# Mutating a nanobody against DNA polymerase III subunit beta

The target is a protein annotated as DNA polymerase III subunit beta from Candidatus Viridilinea mediisalina, and the sequence used here may be one domain of it. The site centres on a helical stretch near its N-terminus, where hydrophobic side chains lie among charged and polar ones.

Target sequence: MATKPSLETIILRLQQLMPEIISEYSVKKIFVFGSYARHEQRDDSDLDLLVTFYTKPGLLKYIALEQYLSDMLGIPVDLVMESALRPEVATHVYADLIHV

Starting nanobody: QVQLQESGGGLVAAGGSLRLSCAASGNLSEFKLLGWYRQAPGKERELVASIIPEAPPLYADSVKGRFTISRDNAKNTVYLAMASLKPEDTAVYYCAAGRSPYYYYPYDAEKLYDYWGQGTQVTVSS

A model of the two together, with the target as the first chain:
């Protein structure tokens, strides 16, 4: 079946969406990390996105953003706030970041 | 150099259908990003639909469920099937194509496209 989008396609779609994402959700930066950033993704892999905000959203708006991105990209998105990274995993996350 | 030429526009009654075509002079398979935009008098140009490989098409909320974008690489053509047309759909429709992602900051979605057509008028009578 359906072929999952490549990292290039993901970045292109995110760039198309960034004006709305910034405007509606106060997003400052988005990065790809995890298996997609390392080119190790499988068909069942979630897309890991690291996000920062100009203004932190409430929980419901954060969940809405994650679902919106999943819908627009056609793959499940795992949206992680940079401020929520635990120190023990941060080193590996920062090693792989691809800025959108 | 690639040239894009739209066709299929015209006058149609509300509730009707049209199919726009966009023929490319170059190899359309070189372009990752294909889209249709429209501009009504006195308004800014807005996205109608876009496609990229292996992802769902992106549609403006105002056209979801009524319009369908597709590409036919063998015919070197991009299409916009428009159904259940409304007077609000009256605009000049532009085809656009972009080769590859540019990591652009600050973001401007229209700058992802390298080539634009001349436009074709769609007029929906009430």

Every structure and binding outcome here is a computed prediction, and none has been measured in an experiment. Residues are numbered sequentially along each chain, not by an antibody scheme.

At the start, the binder's CDR1 and CDR2 loops meet target E8, T9, L12, R13, Q16 and L17, while CDR3 extends from target I11 towards I22 and V100. Each trial makes one mutation in the working design, the best so far, and is compared with it.

## Trial 1: I52T

What happens when threonine replaces isoleucine at position 52 in CDR2?

Result: I52T is predicted to weaken binding greatly. Binder I52 rests against target T9, L12 and R13, whereas the mutant has no reliable placement on the target. Threonine is smaller and more polar, so it probably covers this part of the helix less well. The working design keeps I52.

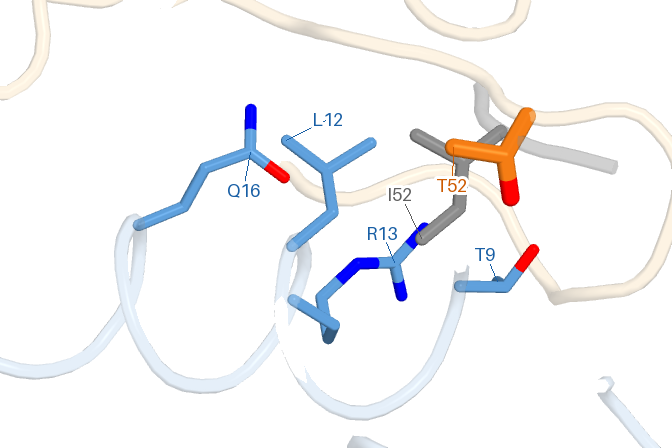
I52T beside target T9, L12, R13 and Q16, with the old side chain in gray, the new one in orange and target residues in blue. In every panel, a dashed line is a polar contact in that particular model; the text counts only contacts that most of the models share.

## Trial 2: K32V

How does valine compare with lysine at position 32 in CDR1?

Result: Weaker binding is predicted for K32V. Binder K32 forms a salt bridge with target E8. Valine instead lies against target L12, and binder E54 picks up a contact with target P5. The short, branched side chain apparently cannot reach E8, and the new packing does not seem to make up for that. K32 stays.

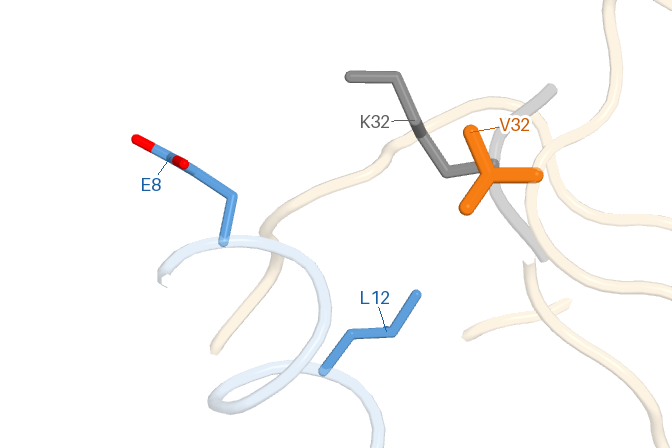
K32V with target E8 and L12.

## Trial 3: S50H

What does histidine do in place of serine at position 50 in CDR2?

Result: S50H is predicted to weaken binding sharply. Binder S50 hydrogen-bonds to target Q16, and with histidine the arrangement of the complex becomes uncertain. Histidine can form hydrogen bonds too, but its ring may need more room than this position offers. The serine is retained.

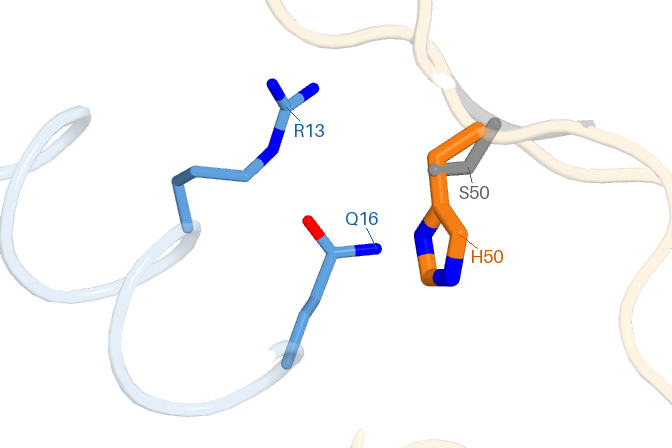
S50H laid onto the working design's pose, with target R13 and Q16.

## Trial 4: Y102L

What follows from exchanging tyrosine for leucine at position 102 in CDR3?

Result: Y102L is predicted to strengthen binding. Both residues hydrogen-bond to target Q15 through their backbone, so that contact needs no aromatic ring. The difference appears further along the loop, where binder Y105 now packs against target Q15 and M18. Leucine may act indirectly, letting CDR3 settle differently on the helix. Y102L enters the working design.

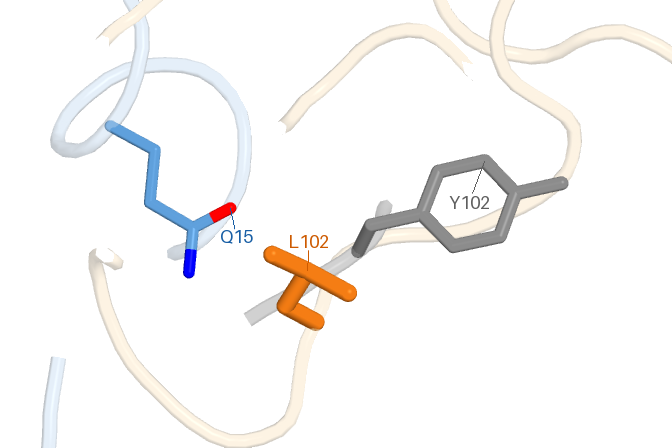
Y102L with target Q15.

## Trial 5: L33Y

How does the design respond to tyrosine instead of leucine at position 33 in CDR1?

Result: With L33Y, predicted binding is much weaker. In the working design, binder L33 only grazes target L12 and Q16, yet the mutant cannot be placed with confidence. A light contact need not mean spare room, and the larger ring may crowd the helix or the binder's own loops. L33 remains.

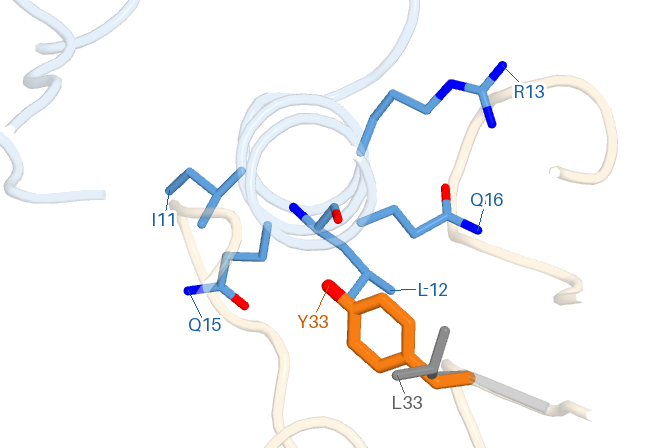
L33Y laid onto the working design's pose, with target I11, L12, R13, Q15 and Q16.

## Trial 6: S50N

What if asparagine takes the place of serine at position 50?

Result: A large loss of binding is predicted for S50N. Serine makes its hydrogen bond to target Q16, while asparagine yields no dependable pose. Asparagine is polar and smaller than histidine, so polarity alone appears insufficient. The short reach of the serine hydroxyl may be what suits this spot. The mutation is set aside.

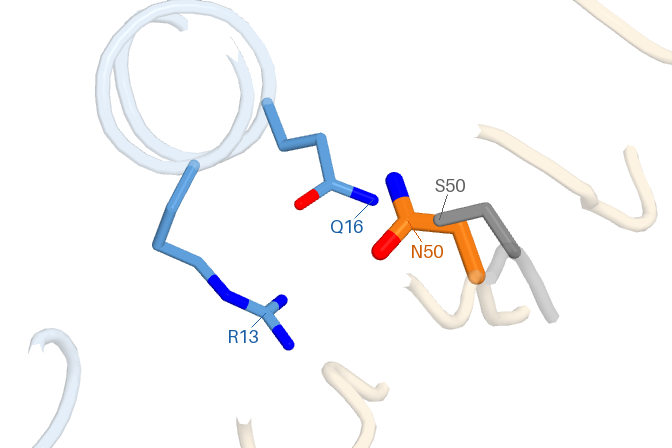
S50N with target R13 and Q16.

## Trial 7: L112V

What is the effect of valine for leucine at position 112 in CDR3?

Result: L112V is predicted to weaken binding severely. Binder L112 sits against target Q15, but the mutant's position is too uncertain to assign contacts. Valine is also hydrophobic, though it is shorter and branches nearer the backbone, so it may fall short of the glutamine. The working design holds on to L112.

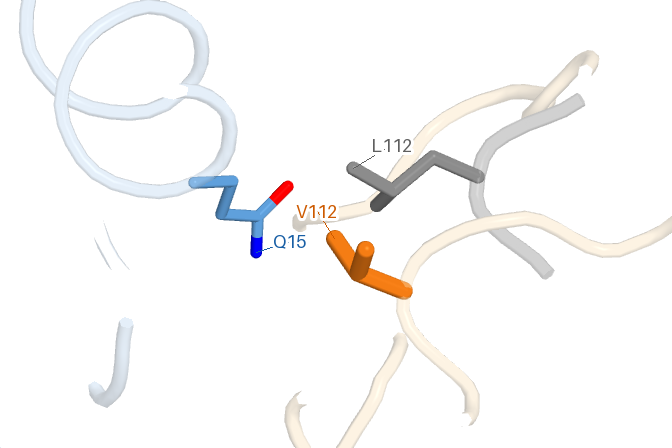
L112V with target Q15.

## Trial 8: S50F

How does phenylalanine fare in place of serine at position 50?

Result: Predicted binding weakens greatly with S50F. Phenylalanine has no hydroxyl to replace serine's hydrogen bond to target Q16, and no well-defined complex emerges. Histidine, asparagine and phenylalanine differ in chemistry but are all larger than serine, which suggests that space is limited here. S50 is kept.

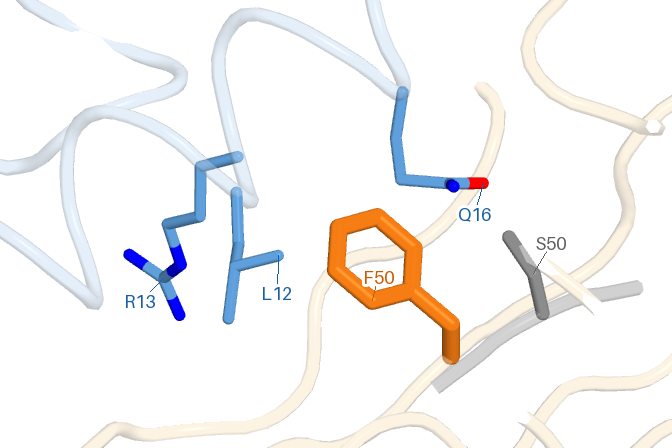
S50F with target L12, R13 and Q16.

## Trial 9: Y105P

What happens when proline replaces tyrosine at position 105 in CDR3?

Result: Y105P is predicted to weaken binding by a wide margin. Binder Y105 lies across target Q15, M18, P19 and I22, while proline makes no lasting contact. Elsewhere, binder Y103 gains packing on target H99 and V100, and binder Y107 on target P19. These gains apparently cannot replace the ring's coverage of a mostly hydrophobic patch, and proline may also reshape the loop. Y105 stays.

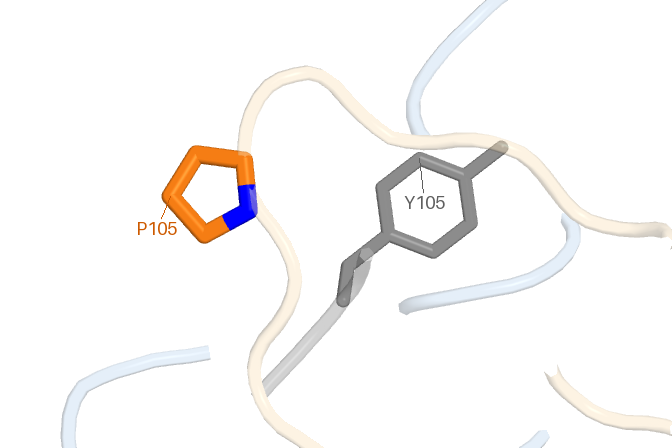
Y105P with the old binder laid onto the new pose and no target residue near enough to be drawn.

## Trial 10: Y107G

How does glycine compare with tyrosine at position 107 in CDR3?

Result: Much weaker binding is predicted for Y107G. In the working design, binder Y107 packs against target I22 and hydrogen-bonds to the backbone of target K28. Glycine holds no consistent contact, although the backbone of binder P53 gains a hydrogen bond to target T9. Losing the side chain probably costs packing and may loosen the loop as well. The tyrosine is retained.

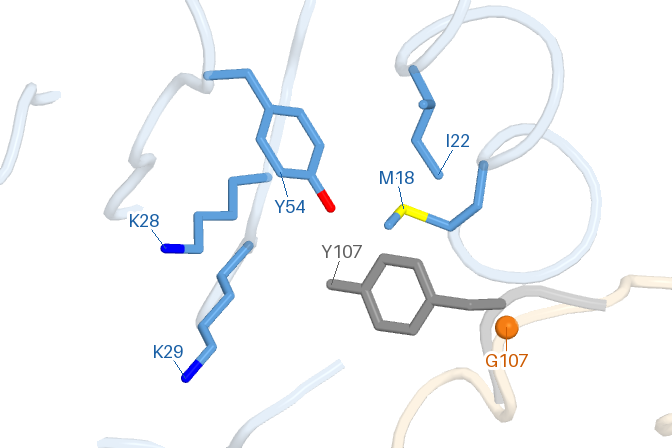
Y107G with target M18, I22, K28, K29 and Y54.

## Trial 11: Y107Q

What does glutamine do at the same position?

Result: Y107Q is also predicted to weaken binding greatly. The tyrosine's contacts with target I22 and K28 give way to a faint touch on target P19. Binder Y105 loses its packing on target Q15, which binder P106 now meets. Taken with the glycine trial, this suggests that a flexible polar chain cannot stand in for the broad ring. Y107 remains.

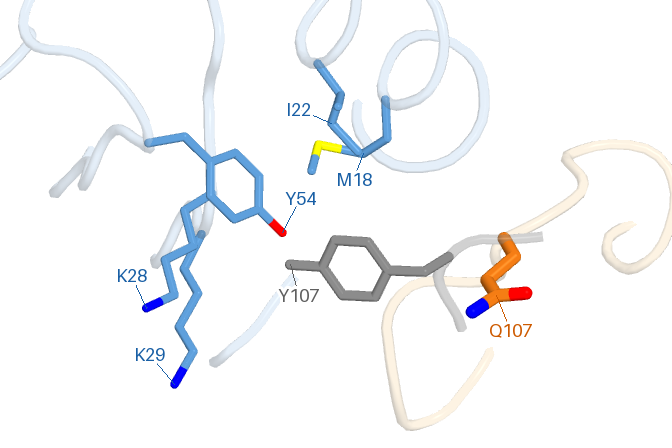
Y107Q with target M18, I22, K28, K29 and Y54.

## Trial 12: L58V

What follows from exchanging leucine for valine at position 58 in CDR2?

Result: For L58V, predicted binding drops steeply. Binder L58 rests on target Q16 and L17, and the mutant has no trustworthy pose. As at binder position 112, leucine's length and shape may matter as much as its hydrophobicity. The mutation is not carried forward.

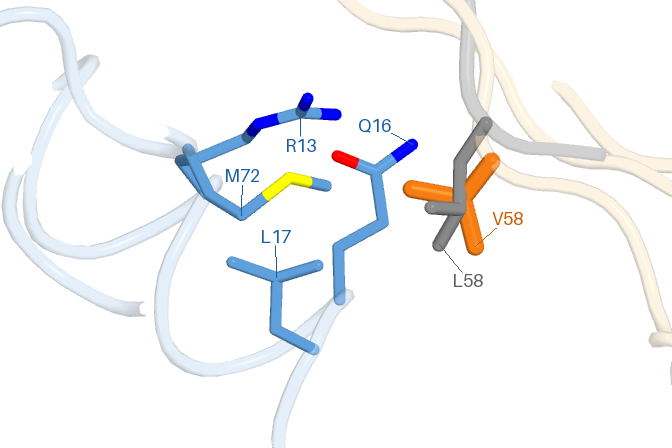
L58V with target R13, Q16, L17 and M72.

## Trial 13: A55V

What is the effect of valine for alanine at position 55 in CDR2?

Result: Stronger binding is predicted for A55V. Alanine touches only target R13, while valine keeps that contact and also reaches target P5, T9 and L73. Binder K32 gains a hydrogen bond to target T9, and binder E54 gains one to the backbone of target S6. The added methyl groups probably fill a partly hydrophobic space and may steady nearby polar contacts. A55V joins Y102L in the working design.

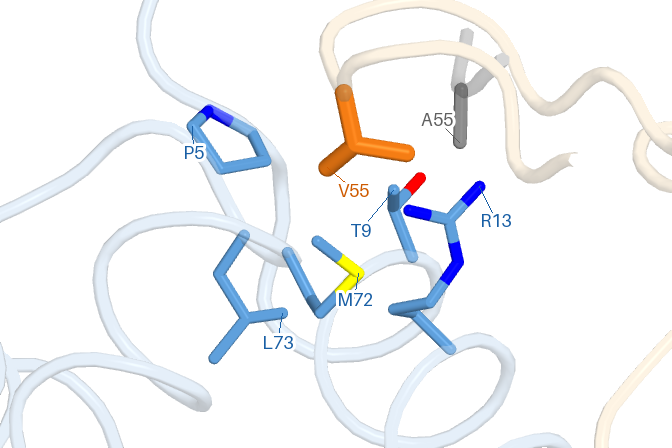
A55V with target P5, T9, R13, M72 and L73.

## Trial 14: K32L

How does leucine fare in place of lysine at position 32?

Result: K32L is predicted to leave binding about the same. Leucine preserves the lysine's packing on target E8 and L12, but not its salt bridge to E8 or hydrogen bond to target T9. Binder E54 also loses its bond to target S6, and binder V55 its contact with target R13. Since valine lost touch with E8 and fared worse in an earlier working design, reach may matter more here than charge. K32 is kept.

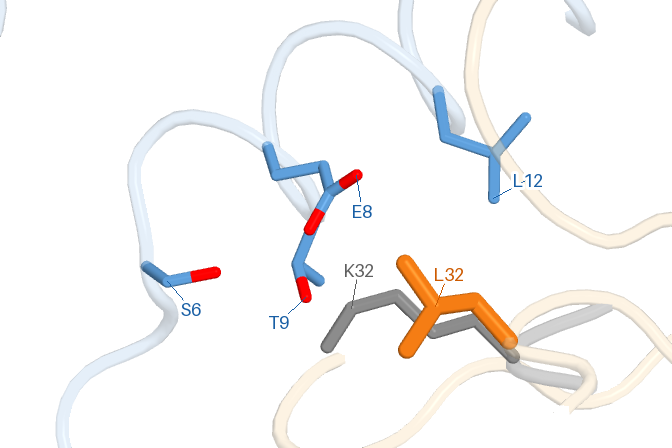
K32L with target S6, E8, T9 and L12.

## Trial 15: E54D

What if aspartate takes the place of glutamate at position 54 in CDR2?

Result: Predicted binding is essentially unchanged by E54D. The shorter acid still lies against target T3 and P5 but lacks the hydrogen bond to the backbone of target S6. Binder K32 loses its bond to target T9, while binder Y113 gains one to target Q16. These changes may offset one another, or each may contribute little. E54 stays.

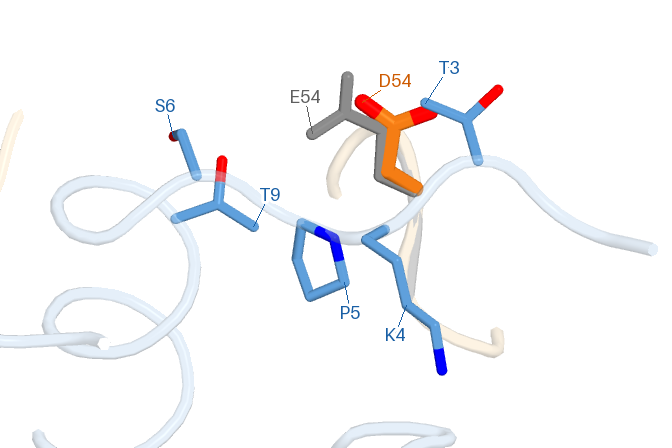
E54D with target T3, K4, P5, S6 and T9.

## Trial 16: Y105Q

How does the design respond to glutamine instead of tyrosine at position 105?

Result: Y105Q is predicted to weaken binding. In the working design, binder Y105 packs against target Q15 and M18 and hydrogen-bonds to the Q15 backbone. Glutamine merely brushes target H99 and V100. Binder Y107 gains packing on target P19 and V100 and a hydrogen bond to the V100 backbone, but these seem a poor trade for a ring on the helix. The working design is unchanged.

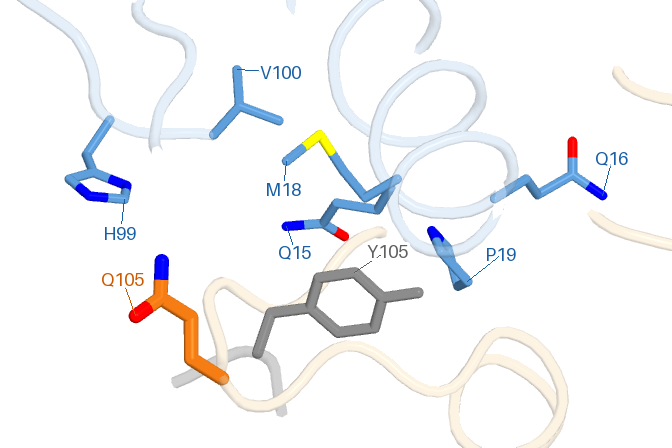
Y105Q with target Q15, Q16, M18, P19, H99 and V100.

## Trial 17: Y105K

What does lysine do at that position?

Result: Binding is predicted to weaken with Y105K too. Lysine gives up the tyrosine's contacts with target Q15 and M18 and rests on target H99 and V100. Binder Y107 again packs against V100 and bonds to its backbone. Proline, glutamine and lysine all lose this position's hold on the helix, which suggests that tyrosine's flat surface suits the patch. Y105 is retained.

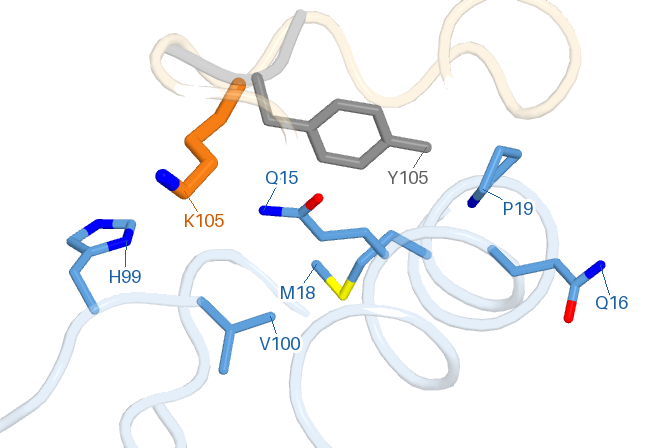
Y105K with target Q15, Q16, M18, P19, H99 and V100.

## Trial 18: L58P

What happens when proline replaces leucine at position 58?

Result: L58P is predicted to weaken binding. Binder L58 contacts target L17, whereas proline meets target R13. Binder V55 loses its own contact with R13, and binder K32 loses its hydrogen bond to target T9. Like valine, proline may be too short to reach L17. The contacts do not explain why its penalty is milder, and the two were tried in different working designs. L58 remains.

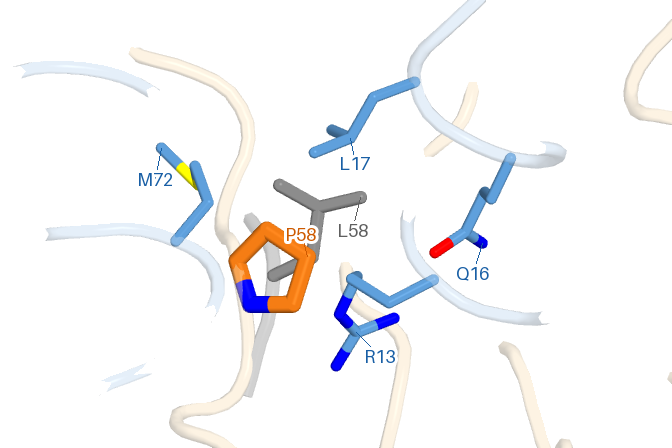
L58P with target R13, Q16, L17 and M72.

## The final design: A55V + Y102L

The best design overall carries A55V + Y102L and is predicted to bind much more strongly than the starting nanobody, with a confidently modelled interface.

Final sequence: QVQLQESGGGLVAAGGSLRLSCAASGNLSEFKLLGWYRQAPGKERELVASIIPEVPPLYADSVKGRFTISRDNAKNTVYLAMASLKPEDTAVYYCAAGRSPLYYYPYDAEKLYDYWGQGTQVTVSS

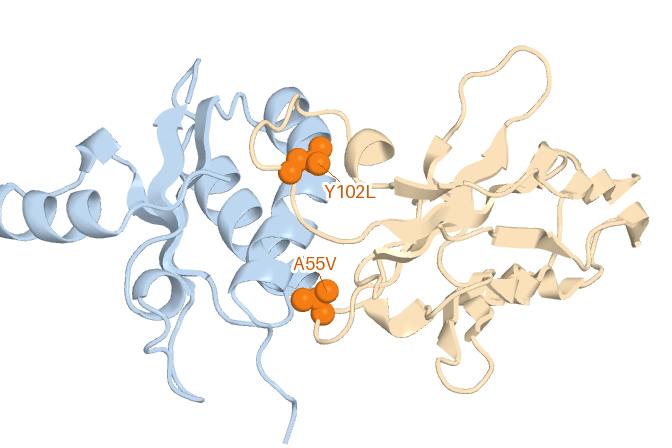
The whole final complex, with the target in pale blue, the binder in pale orange and the side chains of A55V + Y102L as orange spheres.

## What this target wants from a binder

The predictions favor well-fitted hydrophobic side chains along the target helix: binder I52 on target T9, L12 and R13, binder L58 on target L17, and binder L112 around target Q15. Valine at binder position 55 extends this surface to target P5 and L73. Beside target Q16, they favor a small, hydrogen-bonding serine at binder position 50.

In CDR3, the preference is for leucine at 102 and tyrosines at 105 and 107, whose rings cover target Q15, M18 and I22. There is more freedom at binder position 32, which accepts lysine or leucine, and at 54, which accepts either acid.

The predictions argue against enlarging binder S50, placing tyrosine at 33 or threonine at 52, shortening the side chain at 32, 58 or 112 to valine, and introducing proline at 58 or 105. They also disfavor trading the rings at 105 and 107 for small or flexible polar residues, even when new contacts appear elsewhere.